The target is a bacterial DNA-binding protein of the MmcQ/YjbR family.

Target sequence: MTPEPPDDPLGRLRALCLALPEVSERLSHGEPTWFVGRRVFVQYADHHHDDRVAFWCAAPEGVQEMLVAAEPTRFFRPPYVGHRGWLGVYLDVPVDWNRVAEIVEDAYRVVAPKRLLAQLDG

Starting nanobody, numbered sequentially along the chain: QWQLVESGGGLVQAGGSLRLSCTASGFTLSRHGSGWYRQTAGNEREWVAFIFRSGYTAYADSVKGRFTISRDNAKNTVYLQMNSLKPEDTAVYYCATVSYYSGPKLSWGQGTPVTVSS

Every structure and every effect on binding described here is a computational prediction, not a measurement.

## Mutant 1: P104T

The starting nanobody is the current lead. Its P104, in CDR3, rests against target V110 and forms a backbone-to-backbone hydrogen bond with target E61. The swap P104T is predicted to be neutral. Threonine keeps both contacts, although binder Y100 stops packing against target P60 and V110. The proline ring appears dispensable here.

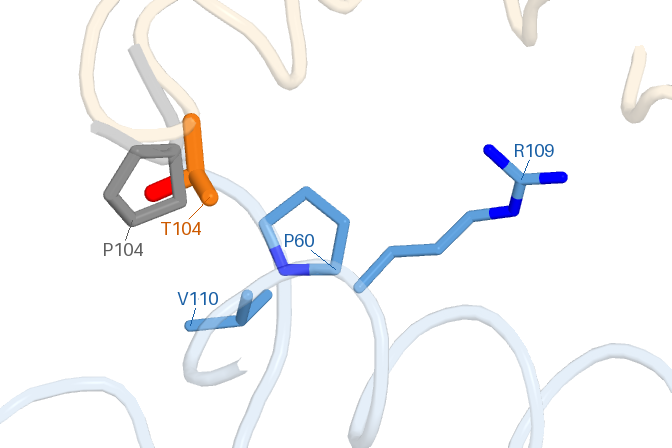
P104T, with the old side chain in gray, the new one in orange, and target P60, R109 and V110 in blue. These views use one predicted model apiece and draw its polar contacts as dashes; the description keeps to bonds found in a majority of the models.

## Mutant 2: Y101W

Binder Y101, in CDR3, hydrogen-bonds to target D121 and, through its backbone, to target K114. Y101W comes out level in the prediction. Tryptophan keeps the backbone bond, loses the bond to D121 and lies against target K114, L117 and A118. The broader ring may repay in packing what it costs in hydrogen bonding.

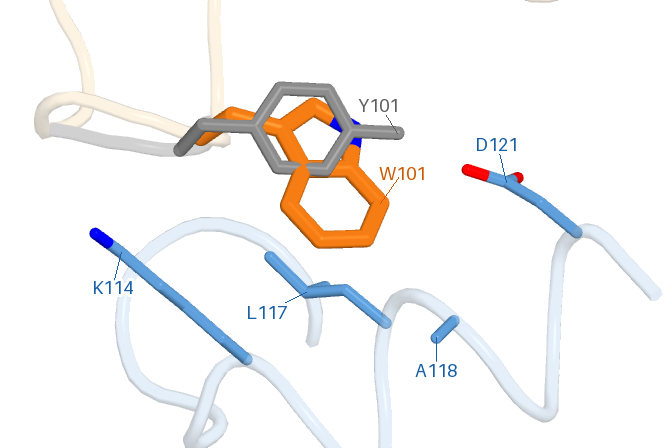
Y101W beside target K114, L117, A118 and D121.

## Mutant 3: R31H

In CDR1, binder R31 donates a hydrogen bond to the backbone of target D121. Swapping it for histidine makes no appreciable difference to the prediction. The shorter side chain finds no lasting contact with the target, which suggests that the original bond contributes little.

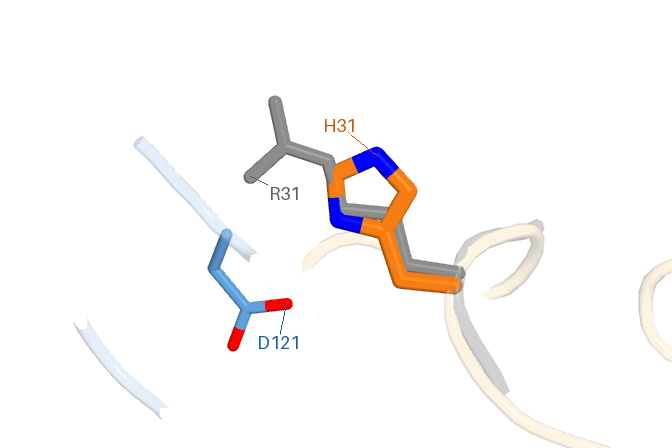
R31H shown with target D121.

## Mutant 4: Y100E

Binder Y100, in CDR3, packs against target P60, R109 and V110 and hydrogen-bonds to target D106. Y100E, which replaces the ring with an acid, is predicted to be neutral. Glutamate only grazes target L117, but binder S102 and G103 gain hydrogen bonds to the target backbone at A112 and V110, respectively, and binder Y56 meets target E71. These contacts may compensate for the missing ring.

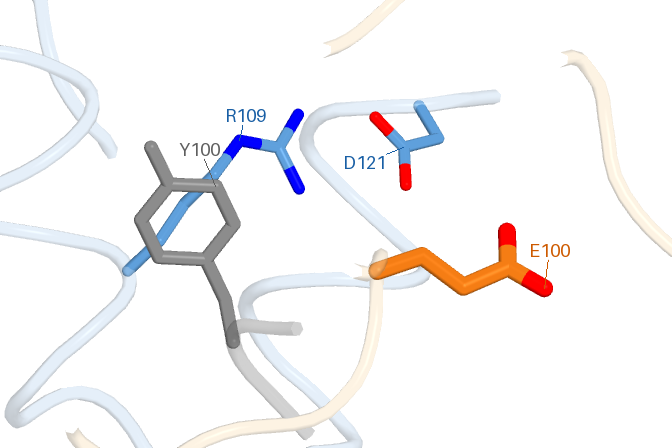
Y100E with target R109 and D121, the earlier binder superimposed on the new pose.

## Mutant 5: L106R

Late in CDR3, binder L106 leans on target E61 and hydrogen-bonds to it through the binder backbone. L106R comes out neither ahead nor behind in the prediction. The pose shifts, and arginine bonds to the backbone of E61. Binder P104 loses its contacts, while binder Y56 gains packing against target L67 and E71, and binder Y100 against target D106. Gains and losses seem to cancel.

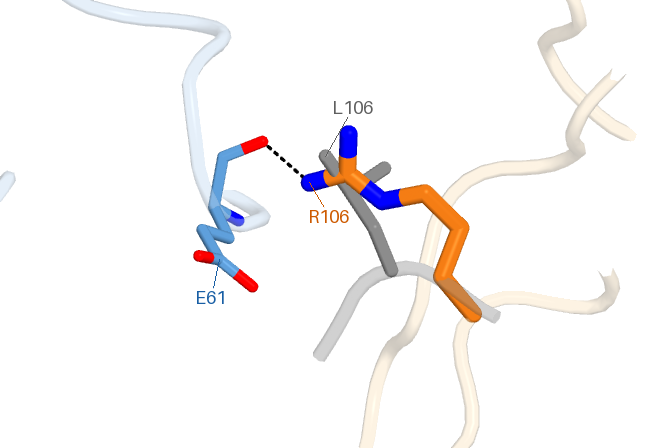
L106R next to target E61.

## Mutant 6: Y56L

Binder Y56, in CDR2, lies against R99 on a target helix. Y56L trades the aromatic ring for a branched aliphatic group and is predicted to destabilize the complex severely. Leucine still touches R99. Elsewhere, binder W47 gains contact with target A70, and binder L106 loses its hydrogen bond to target E61. These changes hardly explain so large a penalty, though a flat ring may suit arginine better than leucine does.

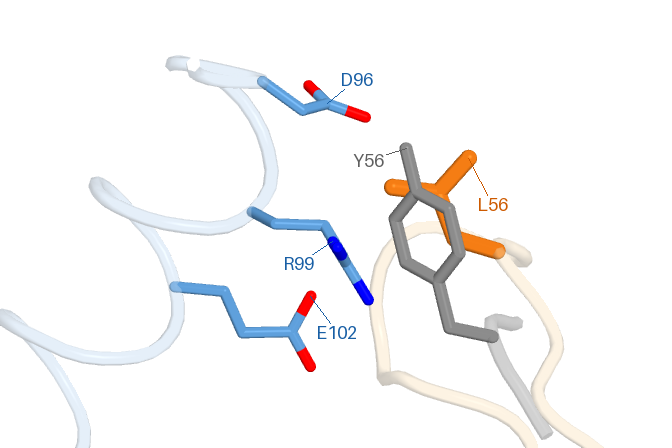
Y56L among target D96, R99 and E102.

## Mutant 7: F52L

Also in CDR2, binder F52 packs against L67, a hydrophobic residue on a target helix. With leucine in its place, the mutant comes out far behind in the prediction. The new side chain contacts target E102 instead of L67. Being hydrophobic is apparently not enough, and the reach and shape of the phenyl ring probably matter too.

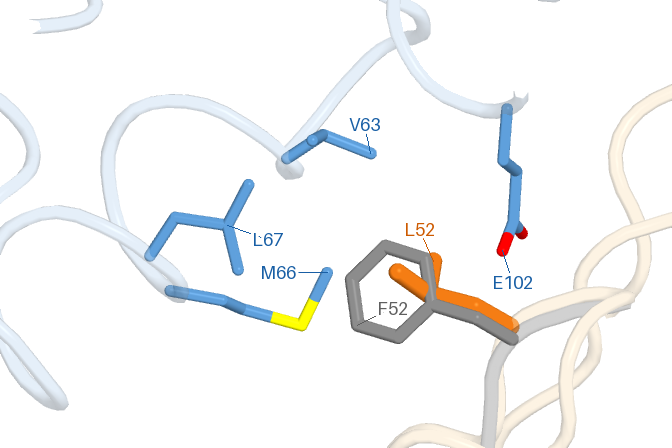
F52L with target V63, M66, L67 and E102.

## Mutant 8: R53N

Binder R53, in CDR2, forms salt bridges with target E105 and D106, packs against and hydrogen-bonds to target E102, and sits near the like-charged target R109. R53N is predicted to be deleterious. Asparagine retains only the bond from its own backbone to E102. New packing by binder W47 on target A70 and binder K105 on target E61 does not make up the difference. The acidic helix face probably favors a long, positive side chain, even with R109 nearby.

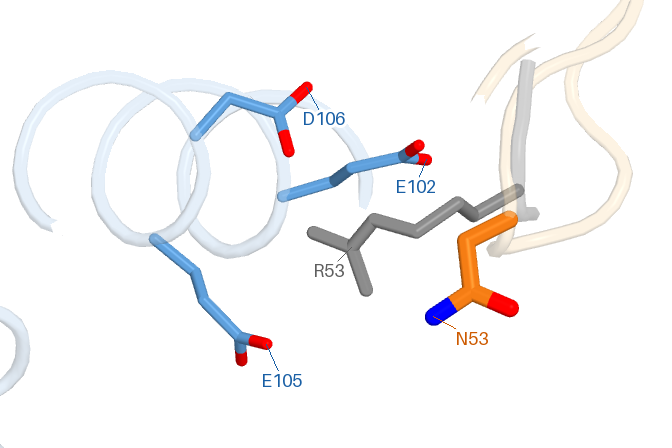
R53N opposite target E102, E105 and D106.

## Mutant 9: Y56N

Y56N puts a small polar amide where the binder's tyrosine rests on target R99. The swap is predicted to be strongly deleterious. No reliable pose emerges, so new contacts cannot be assigned. Taken with Y56L, the result suggests that neither a polar group nor a hydrophobic one can stand in for the whole tyrosine.

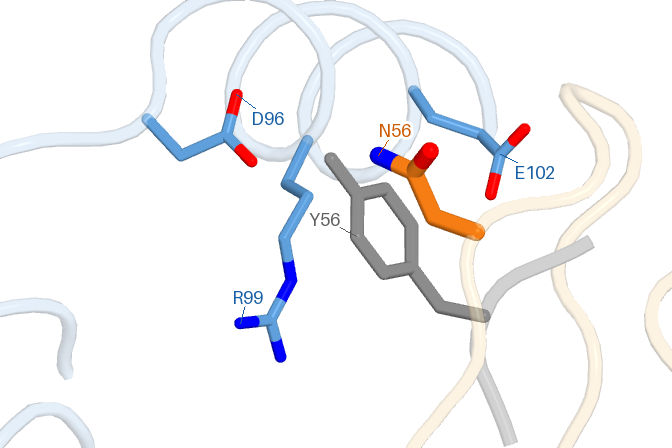
Y56N shown with target D96, R99 and E102.

## Mutant 10: V98R

Early in CDR3, binder V98 touches P60 in a target loop. V98R leaves the predicted stability of the complex about the same. Arginine keeps that packing and adds a hydrogen bond to the backbone of target E61. However, binder P104 and L106 lose their bonds to E61, and binder Y100 parts from target V110. The new bond seems to be an exchange with no net gain.

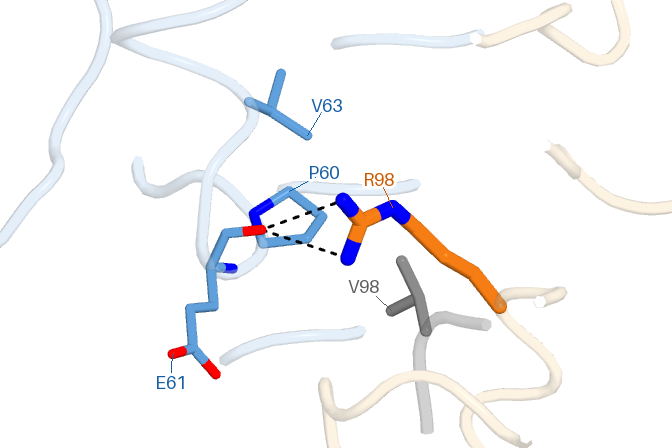
V98R near target P60, E61 and V63.

## Mutant 11: F50L

Binder F50, in CDR2, sits against M66 on a target helix. Substituting leucine is predicted to destabilize the complex greatly. The mutant's placement on the target is too uncertain to read contacts from. Methionine often packs well against aromatic rings, and the smaller leucine plausibly cannot supply the same surface.

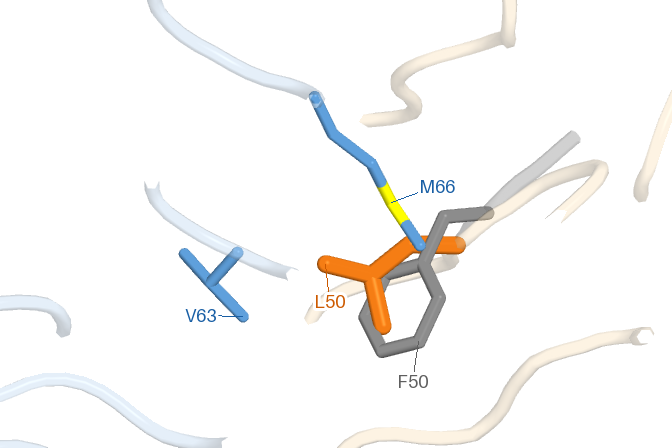
F50L with target V63 and M66.

## Mutant 12: P104K

P104K introduces a long, positive side chain where the binder's proline touches target V110 and bonds to the backbone of target E61. The predicted effect is neutral, so the starting design remains the current lead. Lysine preserves both contacts and adds a hydrogen bond to the backbone of target R84, while binder Y100 exchanges packing on target P60 for D106. A bond from such a flexible side chain may be worth little.

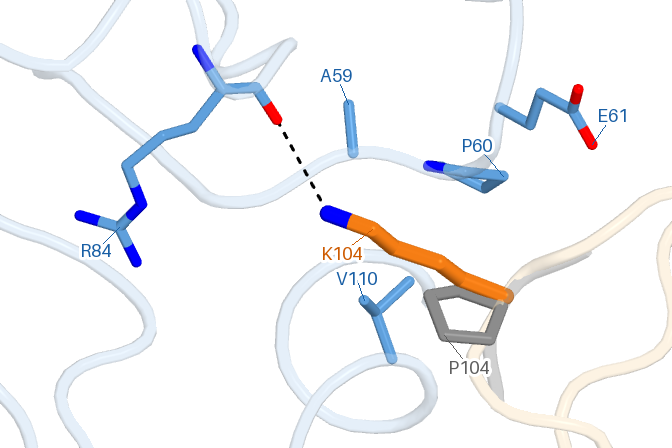
P104K among target A59, P60, E61, R84 and V110.

## Mutant 13: A58I

Binder A58, in CDR2, makes only glancing contact with target A70. A58I enlarges the side chain and is predicted to stabilize the complex. Isoleucine packs against target M66, L67 and A70, and binder R53 gains packing against target E105. The likely reason is that isoleucine covers a hydrophobic helix surface that alanine is too short to reach. This mutant becomes the current lead, and A58I is carried forward.

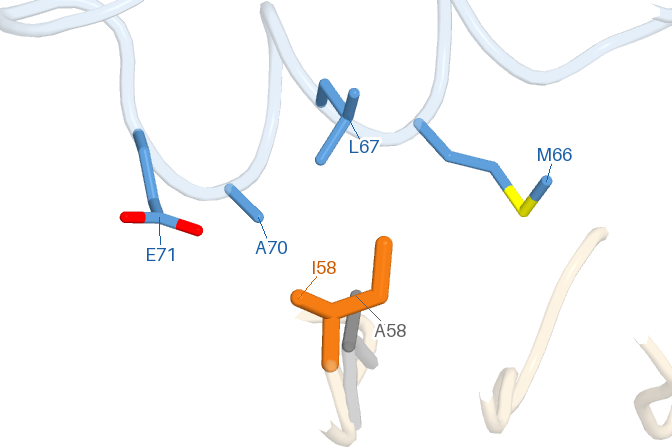
A58I beside target M66, L67, A70 and E71.

## Mutant 14: F50D

In the current lead, binder F50 still rests on target M66. F50D replaces it with a short acid and comes out far behind in the prediction. The modelled complex has no dependable arrangement. Charge next to methionine is probably unfavorable, but since leucine also fares badly here, loss of the ring is the simpler shared explanation.

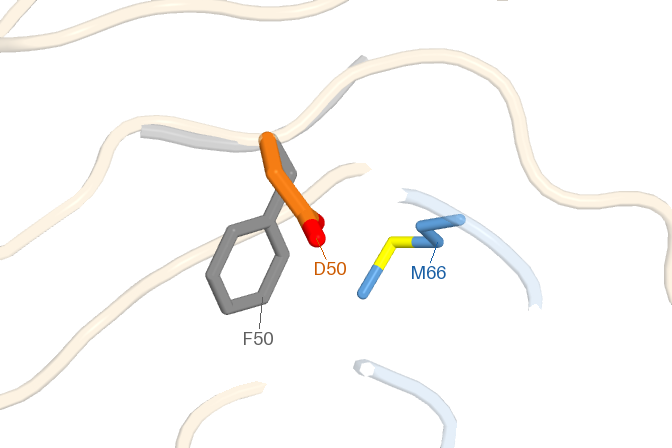
F50D superimposed on the earlier design's pose, with target M66.

## Mutant 15: Y56D

Binder Y56 now hydrogen-bonds to target E71 and R99 as well as packing against R99. Y56D is predicted to destabilize the complex. Aspartate forms a salt bridge with R99 but lies close to the negative target D96. Despite some new packing elsewhere, binder R53, S54 and I58 lose contacts with target E105, E102 and M66, respectively. As with leucine and asparagine, the missing tyrosine ring is the likely cost, and charge repulsion may offset the salt bridge.

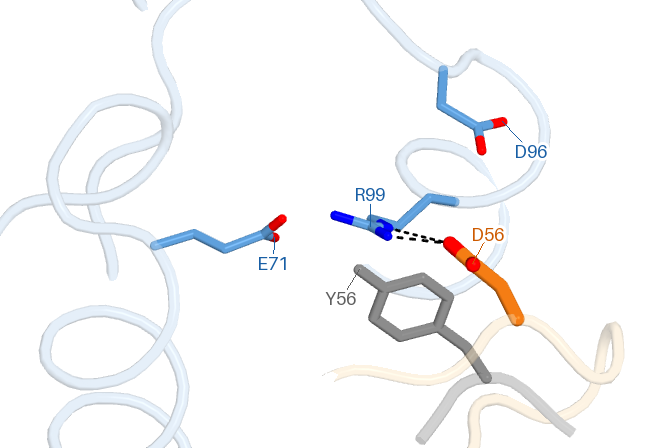
Y56D with target E71, D96 and R99.

## Mutant 16: F52Y

Binder F52 contacts target V63 and L67 in the current lead. F52Y adds a hydroxyl to the ring and is predicted to be highly deleterious. Tyrosine hydrogen-bonds to target R99 and packs against R99 and E102 instead. Binder R53 gains a salt bridge with target E102, but binder S54 and Y56 lose hydrogen bonds to target E102 and E71, respectively. Like leucine, tyrosine gives up L67, perhaps because its hydroxyl needs a polar partner.

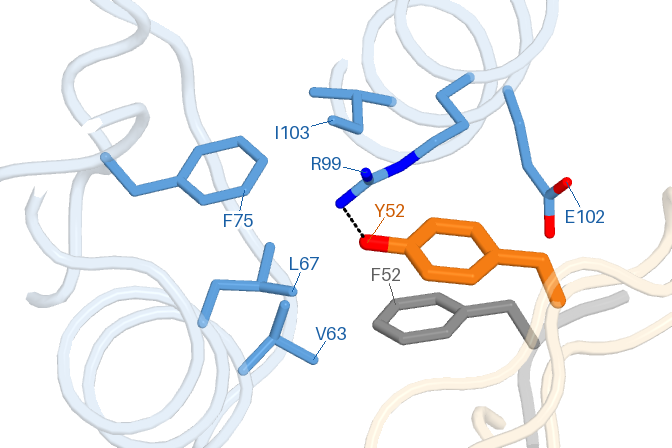
F52Y among target V63, L67, F75, R99, E102 and I103.

## Mutant 17: F52K

F52K places a flexible, positive side chain where the binder's phenylalanine meets target V63 and L67. In the prediction, it falls far behind the current lead. No trustworthy pose is available to inspect. Lysine presumably suits this nonpolar patch poorly, in keeping with the preference for phenylalanine over leucine and tyrosine.

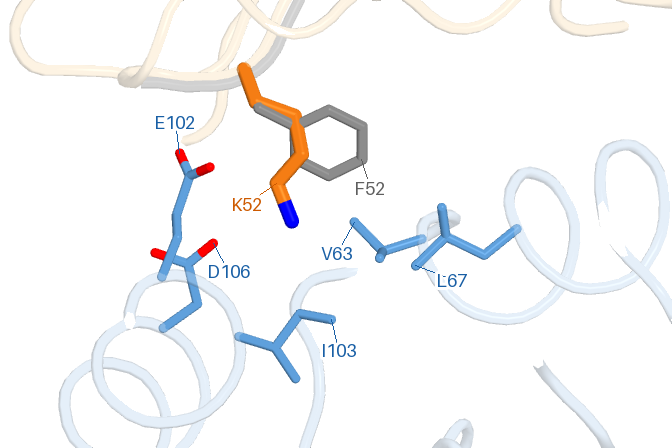
F52K shown with target V63, L67, E102, I103 and D106.

## Mutant 18: P104G

P104G removes the side chain of the CDR3 proline, which touches target V110 and shares a backbone hydrogen bond with target E61. The swap is predicted to be beneficial. Glycine keeps the bond and gives up V110. Binder Y100 gains packing against target D106, and binder Y101 trades its backbone bond to target K114 for packing against it. Threonine and lysine are neutral here, albeit without A58I, so simply removing proline is unlikely to be the reason. Glycine's small size or backbone freedom may let the loop settle better. P104G joins the current lead.

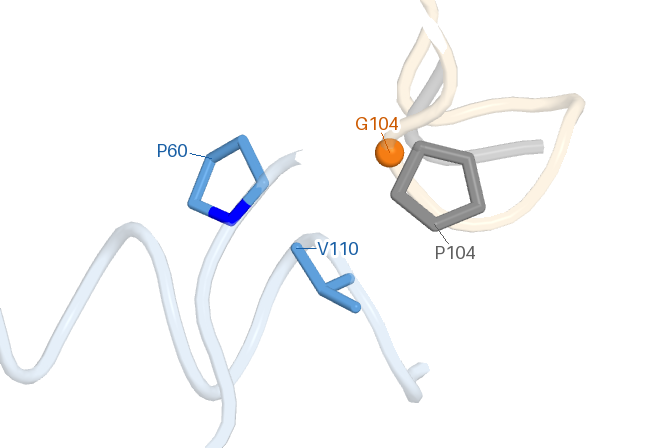
P104G near target P60 and V110.

## The final design and what the target favors

The best design of the series carries A58I and P104G, and it comes out far ahead of the start in the prediction, with a confidently modelled interface.

Final sequence: QWQLVESGGGLVQAGGSLRLSCTASGFTLSRHGSGWYRQTAGNEREWVAFIFRSGYTIYADSVKGRFTISRDNAKNTVYLQMNSLKPEDTAVYYCATVSYYSGGKLSWGQGTPVTVSS

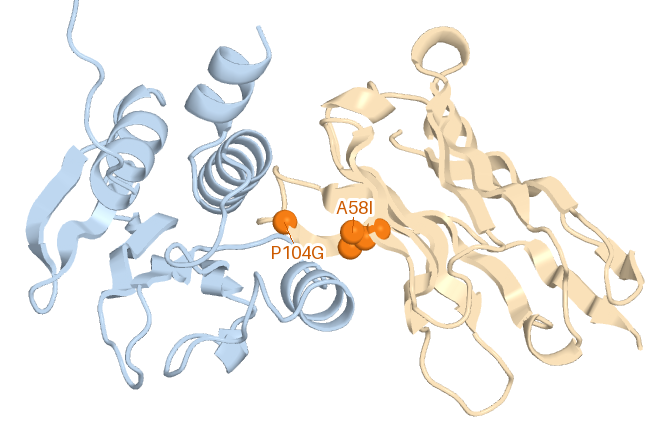
The whole final complex, with the target in pale blue, the binder in pale orange and the swaps A58I and P104G as orange spheres.

The predictions favor a binder anchored by CDR2. Against the hydrophobic helix face formed by target V63, M66, L67 and A70, they prefer phenylalanine at binder positions 50 and 52 and isoleucine over alanine at 58, with framework W47 also touching M66. They favor tyrosine at binder position 56, where it spans target E71 and R99, and arginine at 53, opposite target E105 and D106. Binder S54 hydrogen-bonds to target E102, although neither S54 nor W47 is tested by a swap.

CDR1 position 31 and CDR3 positions 98, 100, 101 and 106 each tolerate the swap tried, even where the original residue is in extensive contact with the target. At binder position 104, the predictions favor glycine, which keeps the backbone bond to target E61. What they advise against is replacing the aromatic rings at binder positions 50, 52 and 56 with smaller or charged side chains, adding a hydroxyl at 52, or giving up the long, positive side chain at 53.